Substitutions in a minibinder against a ChsH2 OB-fold protein

The target was a ChsH2 C-terminal OB-fold domain-containing protein from Pseudomonadota, of which the sequence used may represent one domain. Its binding site comprised several β-strands, neighboring loops and a short helical stretch. All structures and changes in binding described here came from computation, not experiment.

Target sequence: MGIAYQRCGTCNSTWYFRRSFCPRCGAGAPANVEAKGEGTIEAVTTVTRAPSPEWKAYAPYTMVLVAMPEGFRMMAHAEPGVAIGDKVTAEFVAFGERSIPKFKKT

Starting sequence of the 72-residue binder: NEEFPDADPYVVIWNTRDTEIKIIVRFNKKKGRALLELYELEDGIYRKKSEYVAPADDEFAIEEGMQRMITN

Predicted starting complex, target first:
Amino acid sequence: MGIAYQRCGTCNSTWYFRRSFCPRCGAGAPANVEAKGEGTIEAVTTVTRAPSPEWKAYAPYTMVLVAMPEGFRMMAHAEPGVAIGDKVTAEFVAFGERSIPKFKKT
Amino acid sequence: NEEFPDADPYVVIWNTRDTEIKIIVRFNKKKGRALLELYELEDGIYRKKSEYVAPADDEFAIEEGMQRMITN
């Protein structure tokens, strides 16, 4: 279980959400790669009110935007108290019936 | 937006190094849709930068939409 991303074999750009073609140069057949699961916090928010009953049991929770050293950014949950600039490492936690990445300070 | 008349929208405010980003989610429960709007704070004014529509009853789809907006 890990964080998957794609990399262009032609221009080496990276991105998180799956695409058939590189969004920078248009080349096809991007590589599917697993990230190391580390990064740096670029944005933080605390969600105090869940949008639905299924998520209500998990509020309040912290969400972050993480700059990954692989060259892409991703949004994820994080431990409370993280700040912009913190170095973080992902772990996978249960969230309902899914397993989602949650970052904690390294 | 009259199609999305939610009087109690879900608002998420992100602090970044450079600015504040506000994402507002409004629901149309009759049609089963949610409108996500992203604003950036520029010189004291929120400017709308993008929008995204997701199924109203799919929390993972709403979060995916939010993620697509904020990472773009």

In the starting model, the binder's first strand formed backbone hydrogen bonds with target Val44 and Thr45. Its helix lay across target Phe17, Trp55, Leu65 and Met75. Each trial modified the best design so far, termed the parent sequence, and was compared with it. Substitutions always refer to the binder.

In the first trial, Trp14Met, on the first strand, was computed to be neutral. The tryptophan had packed against target Ala43, Val44, Thr45, Met63, Val64 and Met75, and methionine reached all of these except Met63. The neighboring backbone hydrogen bond from binder Asn15 to target Val44 was lost, while binder Glu63 gained one to target His77. A flexible nonpolar chain apparently could stand in for the ring, but the parent sequence was kept.

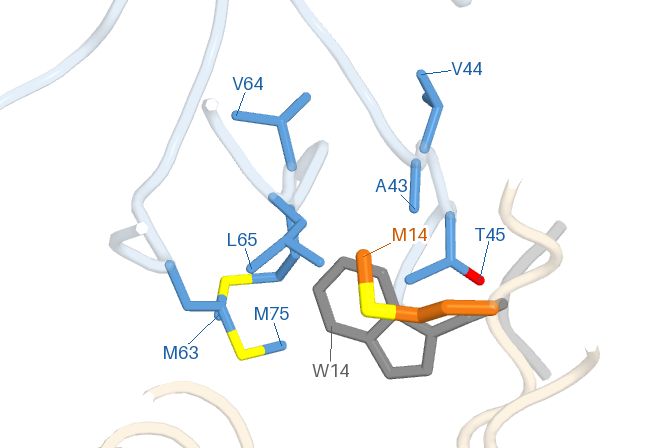
Trp14Met near target Val44, Thr45, Met63 and Met75, with the old side chain in gray, the new one in orange and target residues in blue. Only one of the repeated predictions is pictured each time, with dashes for its possible hydrogen bonds; the text goes by what most predictions agree on, which may be fewer bonds.

Glu59Val, in the helix, also made no appreciable difference to predicted binding. Valine kept the contact with target Trp55 but gave up a hydrogen bond to target Ser52. It also removed a negative charge from beside target Glu54, so the loss and the relief may have offset each other. It was not adopted.

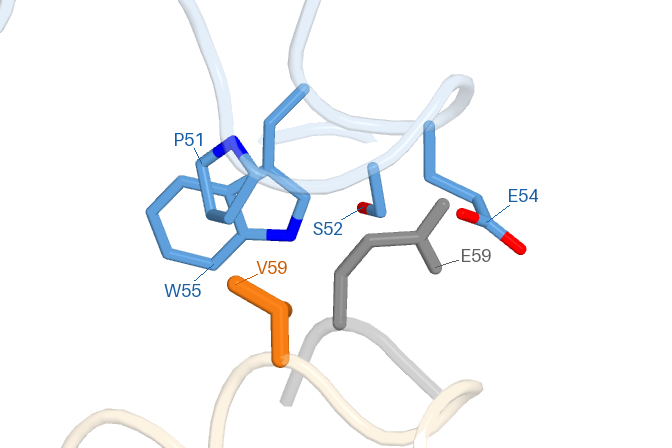
Glu59Val beside target Pro51, Ser52, Glu54 and Trp55.

Asp58Asn, in the loop preceding the helix, was computed to be strongly favorable. Neither residue made steady contact with the target, but the pose shifted: binder Glu63 now packed against target Phe17 and Met75, and binder Glu64 formed a salt bridge with target Arg19. A few other contacts lapsed. Removing a charge from this acidic stretch may have helped indirectly by changing how the helix sat. This design became the parent sequence.

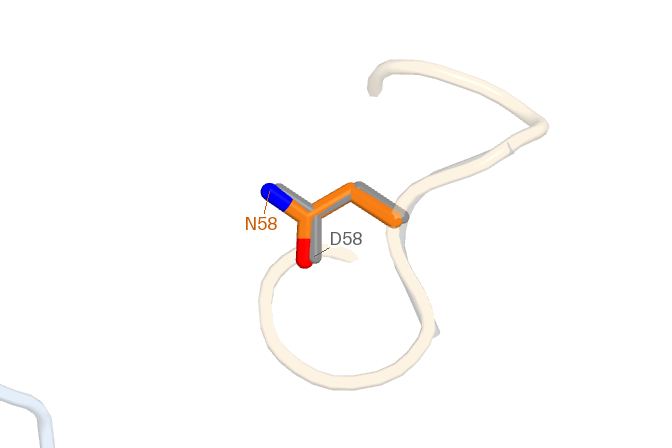
Asp58Asn, with the old binder laid onto the new pose and no target residue close enough to draw.

The combination Tyr10Ile/Trp14Met/Glu64Leu was computed to be strongly unfavorable. No reliable pose was obtained, so the new contacts could not be described. The substitutions removed the aromatic rings that had rested on target Pro51 and around target Val44, along with the charge paired with target Arg19. Their separate effects could not be resolved, and the set was discarded.

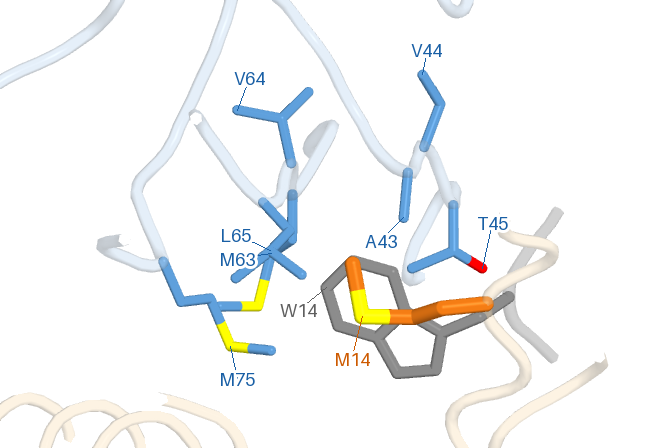
Trp14Met, part of the combined trial, with target Val44, Thr45, Met63 and Met75.

Glu59Ile gave an unfavorable computed result. The glutamate had only grazed target Trp55, whereas isoleucine packed against target Pro51, Trp55, Tyr61 and Phe95, and binder Phe60 joined the same patch. Further along the helix, however, the salt bridge to target Arg19 and contacts with target Phe17 and Leu65 were lost. Better packing at one end may have come at the expense of the other in this background. The parent sequence was unchanged.

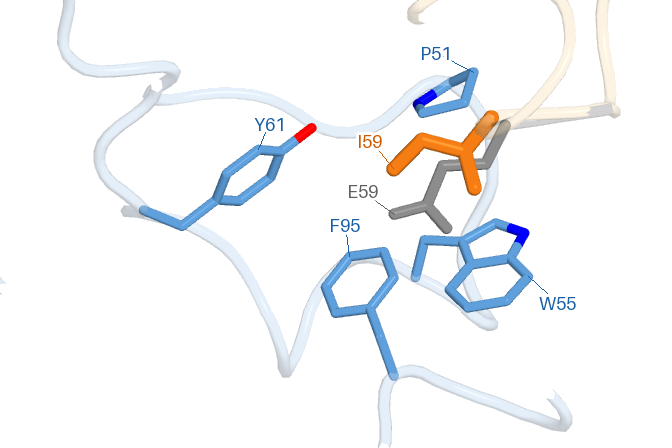
Glu59Ile among target Pro51, Trp55, Tyr61 and Phe95, with the old binder laid onto the new pose.

Predicted binding was essentially unaffected by Lys48Phe, on the fourth strand. Neither side chain had a steady partner on the target, so the added ring offered nothing evident to the interface and was not retained.

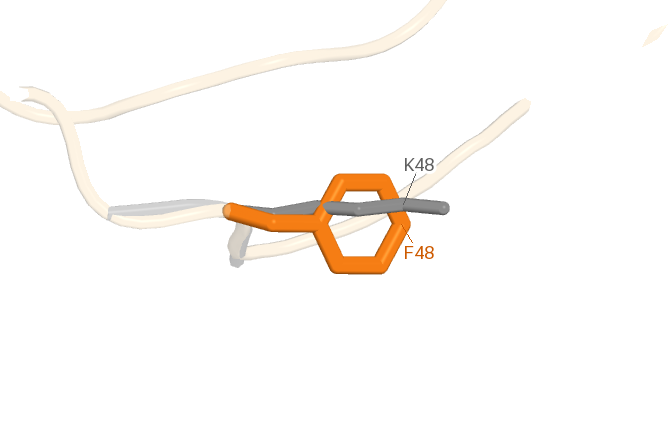
Lys48Phe, with no target residue close enough to draw.

Tested alone, the helix substitution Glu64Leu was computed to be highly unfavorable. Leucine still packed against target Phe17 but could not form the salt bridge with target Arg19. The pose also changed, and binder Gln67 lost its packing against target Leu65 and Arg73. An acid probably suited this position because of the nearby arginine, although the wider rearrangement may also have contributed. Glu64 was kept.

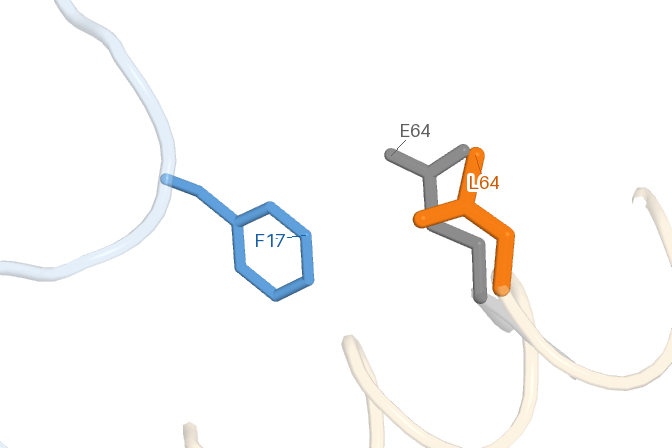
Glu64Leu beside target Phe17, with the old binder laid onto the new pose.

Ile70Leu, late in the helix, was computed to be neutral and was not adopted. Both isomers only brushed target Leu65 and Met75. Binder Tyr10 gained contact with target Val47 and binder Phe60 with target Trp55, while the salt bridge to target Arg19 disappeared. That bridge could evidently be lost without a net penalty when Glu64 itself remained.

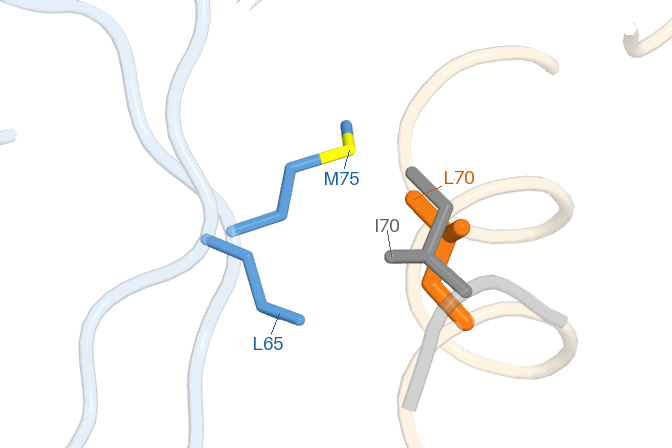
Ile70Leu near target Leu65 and Met75, with the old binder laid onto the new pose.

A favorable change was computed for Gly65Ala. This helix position had no steady target contact before or after. Alanine has a much higher helix propensity than glycine, so it may have steadied the segment carrying binder Glu64, Met66 and Gln67. Binder Arg68 also no longer lay near the like charge of target Arg19, although binder Glu63 left target Phe17. The substitution was carried forward in the parent sequence.

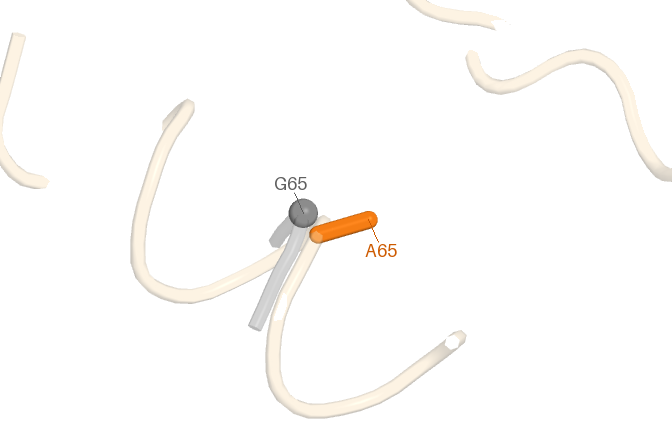
Gly65Ala, with no target residue near enough to be shown.

Together, Asp8Thr/Glu64Lys/Thr71Gln were computed to be strongly unfavorable. Threonine at loop position 8 lost the salt bridge to target Arg49. Lysine at position 64 still touched target Phe17 but placed a positive charge where an acid had paired with target Arg19, while glutamine at position 71 packed against target Arg73. Poorer charge complementarity was a plausible cause, though no single substitution could be blamed. None was kept.

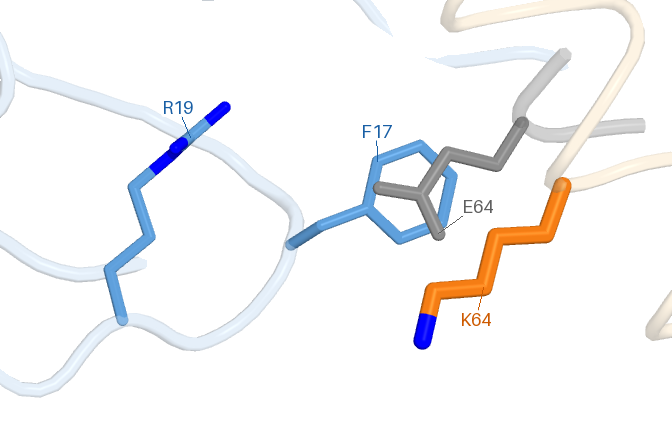
Glu64Lys, part of the combined trial, with target Phe17 and Arg19.

Tyr10Leu, on the first strand, was computed to be markedly unfavorable. The tyrosine had packed against target Pro51, whereas leucine made only glancing contact with target Arg49. Binder Phe27 took up contact with the proline, and the helix lost interactions with target Met75 and Arg98. Aromatic rings stack well on proline, and a shorter aliphatic chain probably could not supply the same surface. Tyr10 was retained.

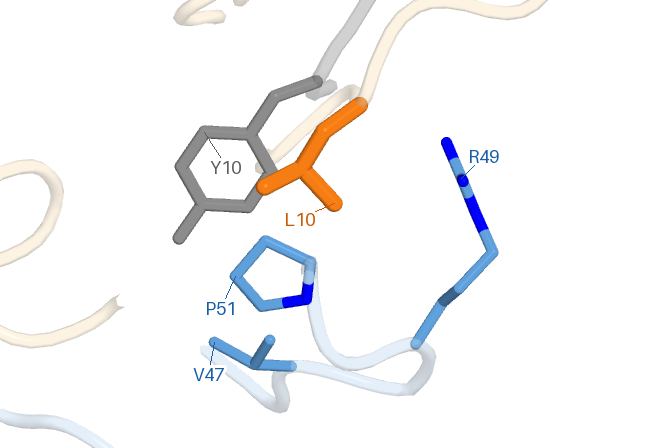
Tyr10Leu near target Val47, Arg49 and Pro51.

Thr16Phe/Phe27Tyr/Gln67Val left predicted binding about the same. The new loop phenylalanine packed against target Ala43, and position 27, on the second strand, stayed at the fringe of target Pro51. Valine in the helix lost the glutamine's hydrogen bond to the backbone of target Arg73 but packed against target Phe17, Leu65 and Met75. Gains and losses may have canceled, and the parent sequence stood.

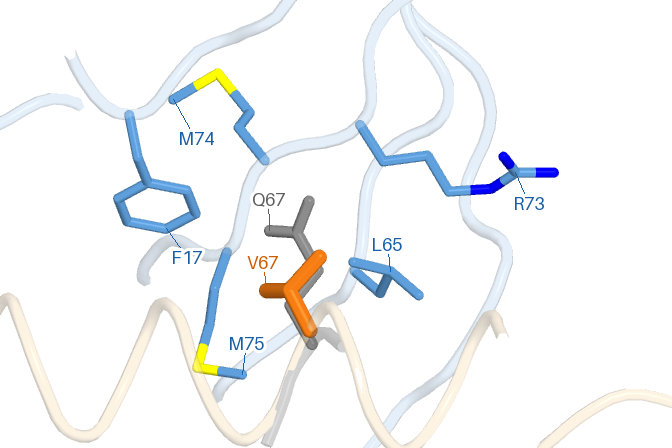
Gln67Val, part of the combined trial, among target Phe17, Leu65, Arg73 and Met75.

For Asp8Pro/Ile13Lys/Glu63Ala, the computed effect was strongly unfavorable. Proline gave up the salt bridge to target Arg49, and alanine was too short to preserve the glutamate's packing against target Met75. Lysine on the first strand kept the backbone hydrogen bond to target Thr45. The lost contacts offered a possible explanation, but the substitutions were not tested separately, and all were discarded.

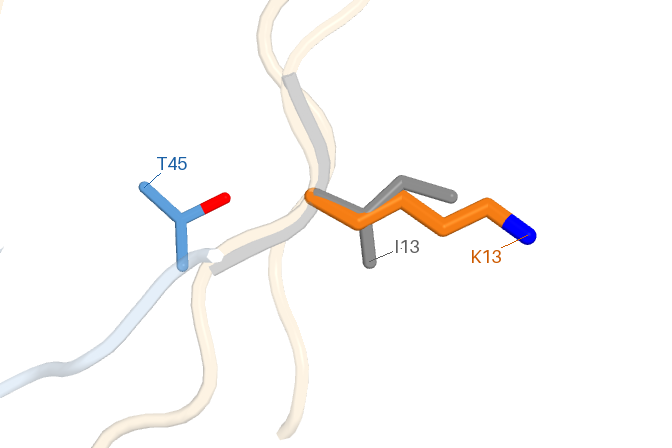
Ile13Lys, part of the combined trial, beside target Thr45.

Asn15Arg was computed to be neutral. This first-strand residue bonded to target Val44 through the backbones of both partners, an interaction that needs no particular side chain and that arginine preserved. The parent sequence was again kept.

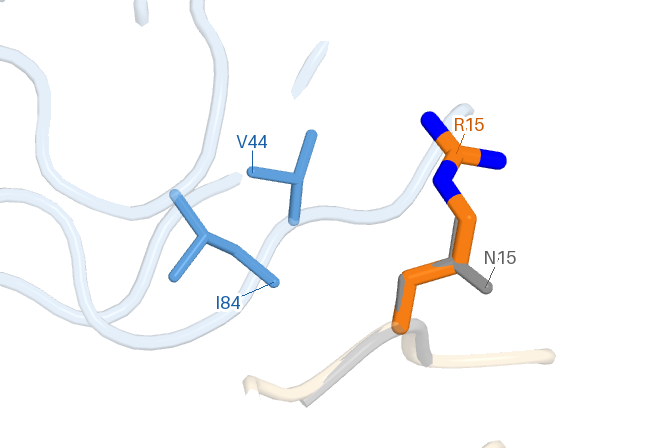
Asn15Arg near target Val44 and Ile84.

Tyr10Leu/Glu64Leu/Thr71Ile was computed to be unfavorable and was set aside. Position 10 exchanged target Pro51 for Arg49, and position 64 lost its salt bridge to target Arg19. Isoleucine near the end of the helix packed against target Leu65 and Met74. The penalty was milder than either leucine had incurred alone, which might reflect that added packing, but Thr71Ile was never tested by itself.

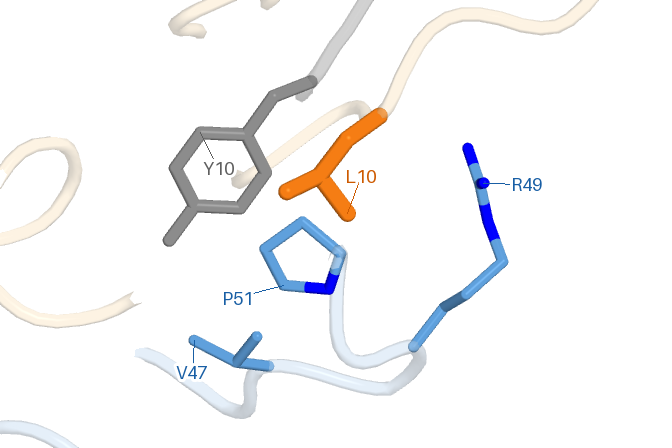
Tyr10Leu, part of the combined trial, with target Val47, Arg49 and Pro51.

No meaningful change was computed for Asn1Ser. The N-terminal residue had no steady contact with the target in either form, and the substitution was not taken forward.

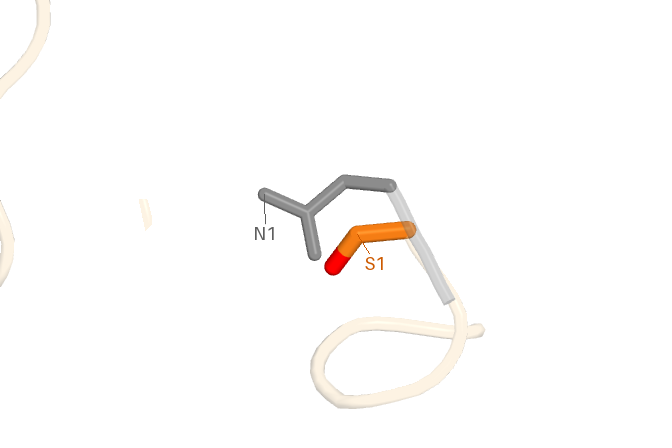
Asn1Ser, with no target residue within drawing range.

Met66Leu, in the helix, was computed to be strongly unfavorable. Both residues packed against target Met75, so the local contacts did not explain the result. The pose shifted, however, and the binder's salt bridges to target Arg19 and Arg98 were lost. Branched leucine may have fitted less readily than the slender, flexible methionine, which was retained.

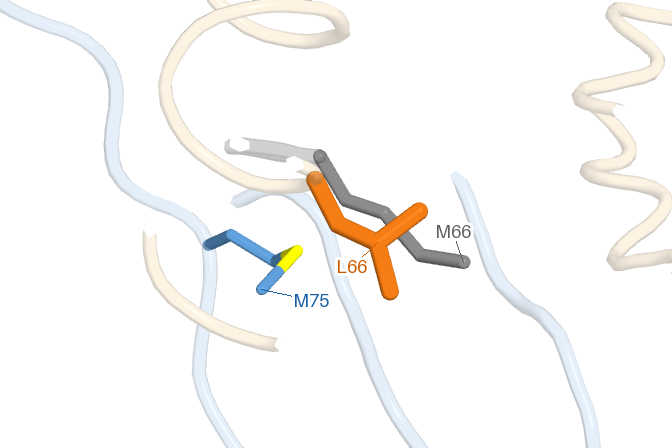
Met66Leu against target Met75, with the old binder laid onto the new pose.

The combination Asn15Arg/Glu59Ile/Ile70Leu was computed to be favorable and was adopted. Arginine kept the backbone bond to target Val44, and leucine lightly touched target Leu65, Arg73 and Met75. Isoleucine replaced a glutamate that had paired with target Arg98 but lain near target Glu54, and it packed against target Pro51, Trp55 and Phe95. Binder Phe60 also gained contact with target Trp55 and Phe95, while the bridge to target Arg19 was lost. None of these substitutions had helped alone, and Glu59Ile had been unfavorable before Gly65Ala was introduced. The gain therefore seemed to depend on the combination or the background.

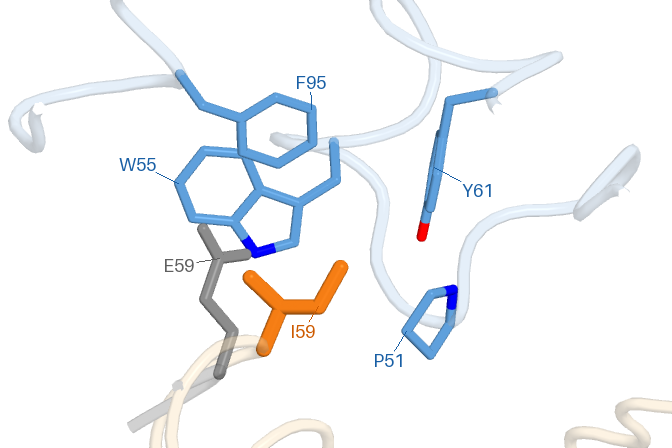
Glu59Ile, part of the combined trial, among target Pro51, Trp55, Tyr61 and Phe95, with the old binder laid onto the new pose.

The best design overall carried Asn15Arg/Asp58Asn/Glu59Ile/Gly65Ala/Ile70Leu. It had a confidently modeled interface and was predicted to bind far better than the starting design.

Final sequence: NEEFPDADPYVVIWRTRDTEIKIIVRFNKKKGRALLELYELEDGIYRKKSEYVAPADNIFAIEEAMQRMLTN

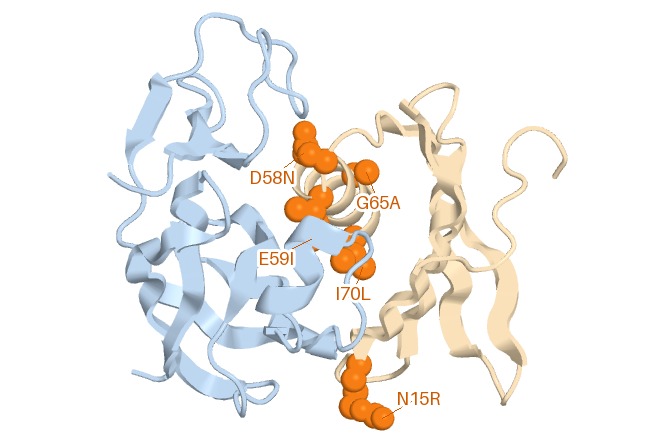
The final complex, with the target in pale blue, the binder in pale orange and side chains that differ from the start as orange spheres.

Overall, the predictions favored a binder that paired its first strand with target Val44 and Thr45 and laid a helix across the adjoining nonpolar surface. On the strand, they favored an aromatic residue at position 10 against target Pro51 and a large nonpolar one at position 14. In the helix, they favored methionine at position 66 against target Met75 and glutamate at position 64 beside target Phe17, even though its bridge to target Arg19 was dispensable. Binder Phe60 and Ile59 covered target Trp55 and Phe95, with the isoleucine favored only in context. Away from direct contact, asparagine was preferred to aspartate at position 58, and alanine to glycine at position 65. The predictions argued against leucine at positions 10, 64 and 66 and, on the weaker evidence of combined trials, against reversing the charge at position 64 or removing the acid at position 8 that faced target Arg49.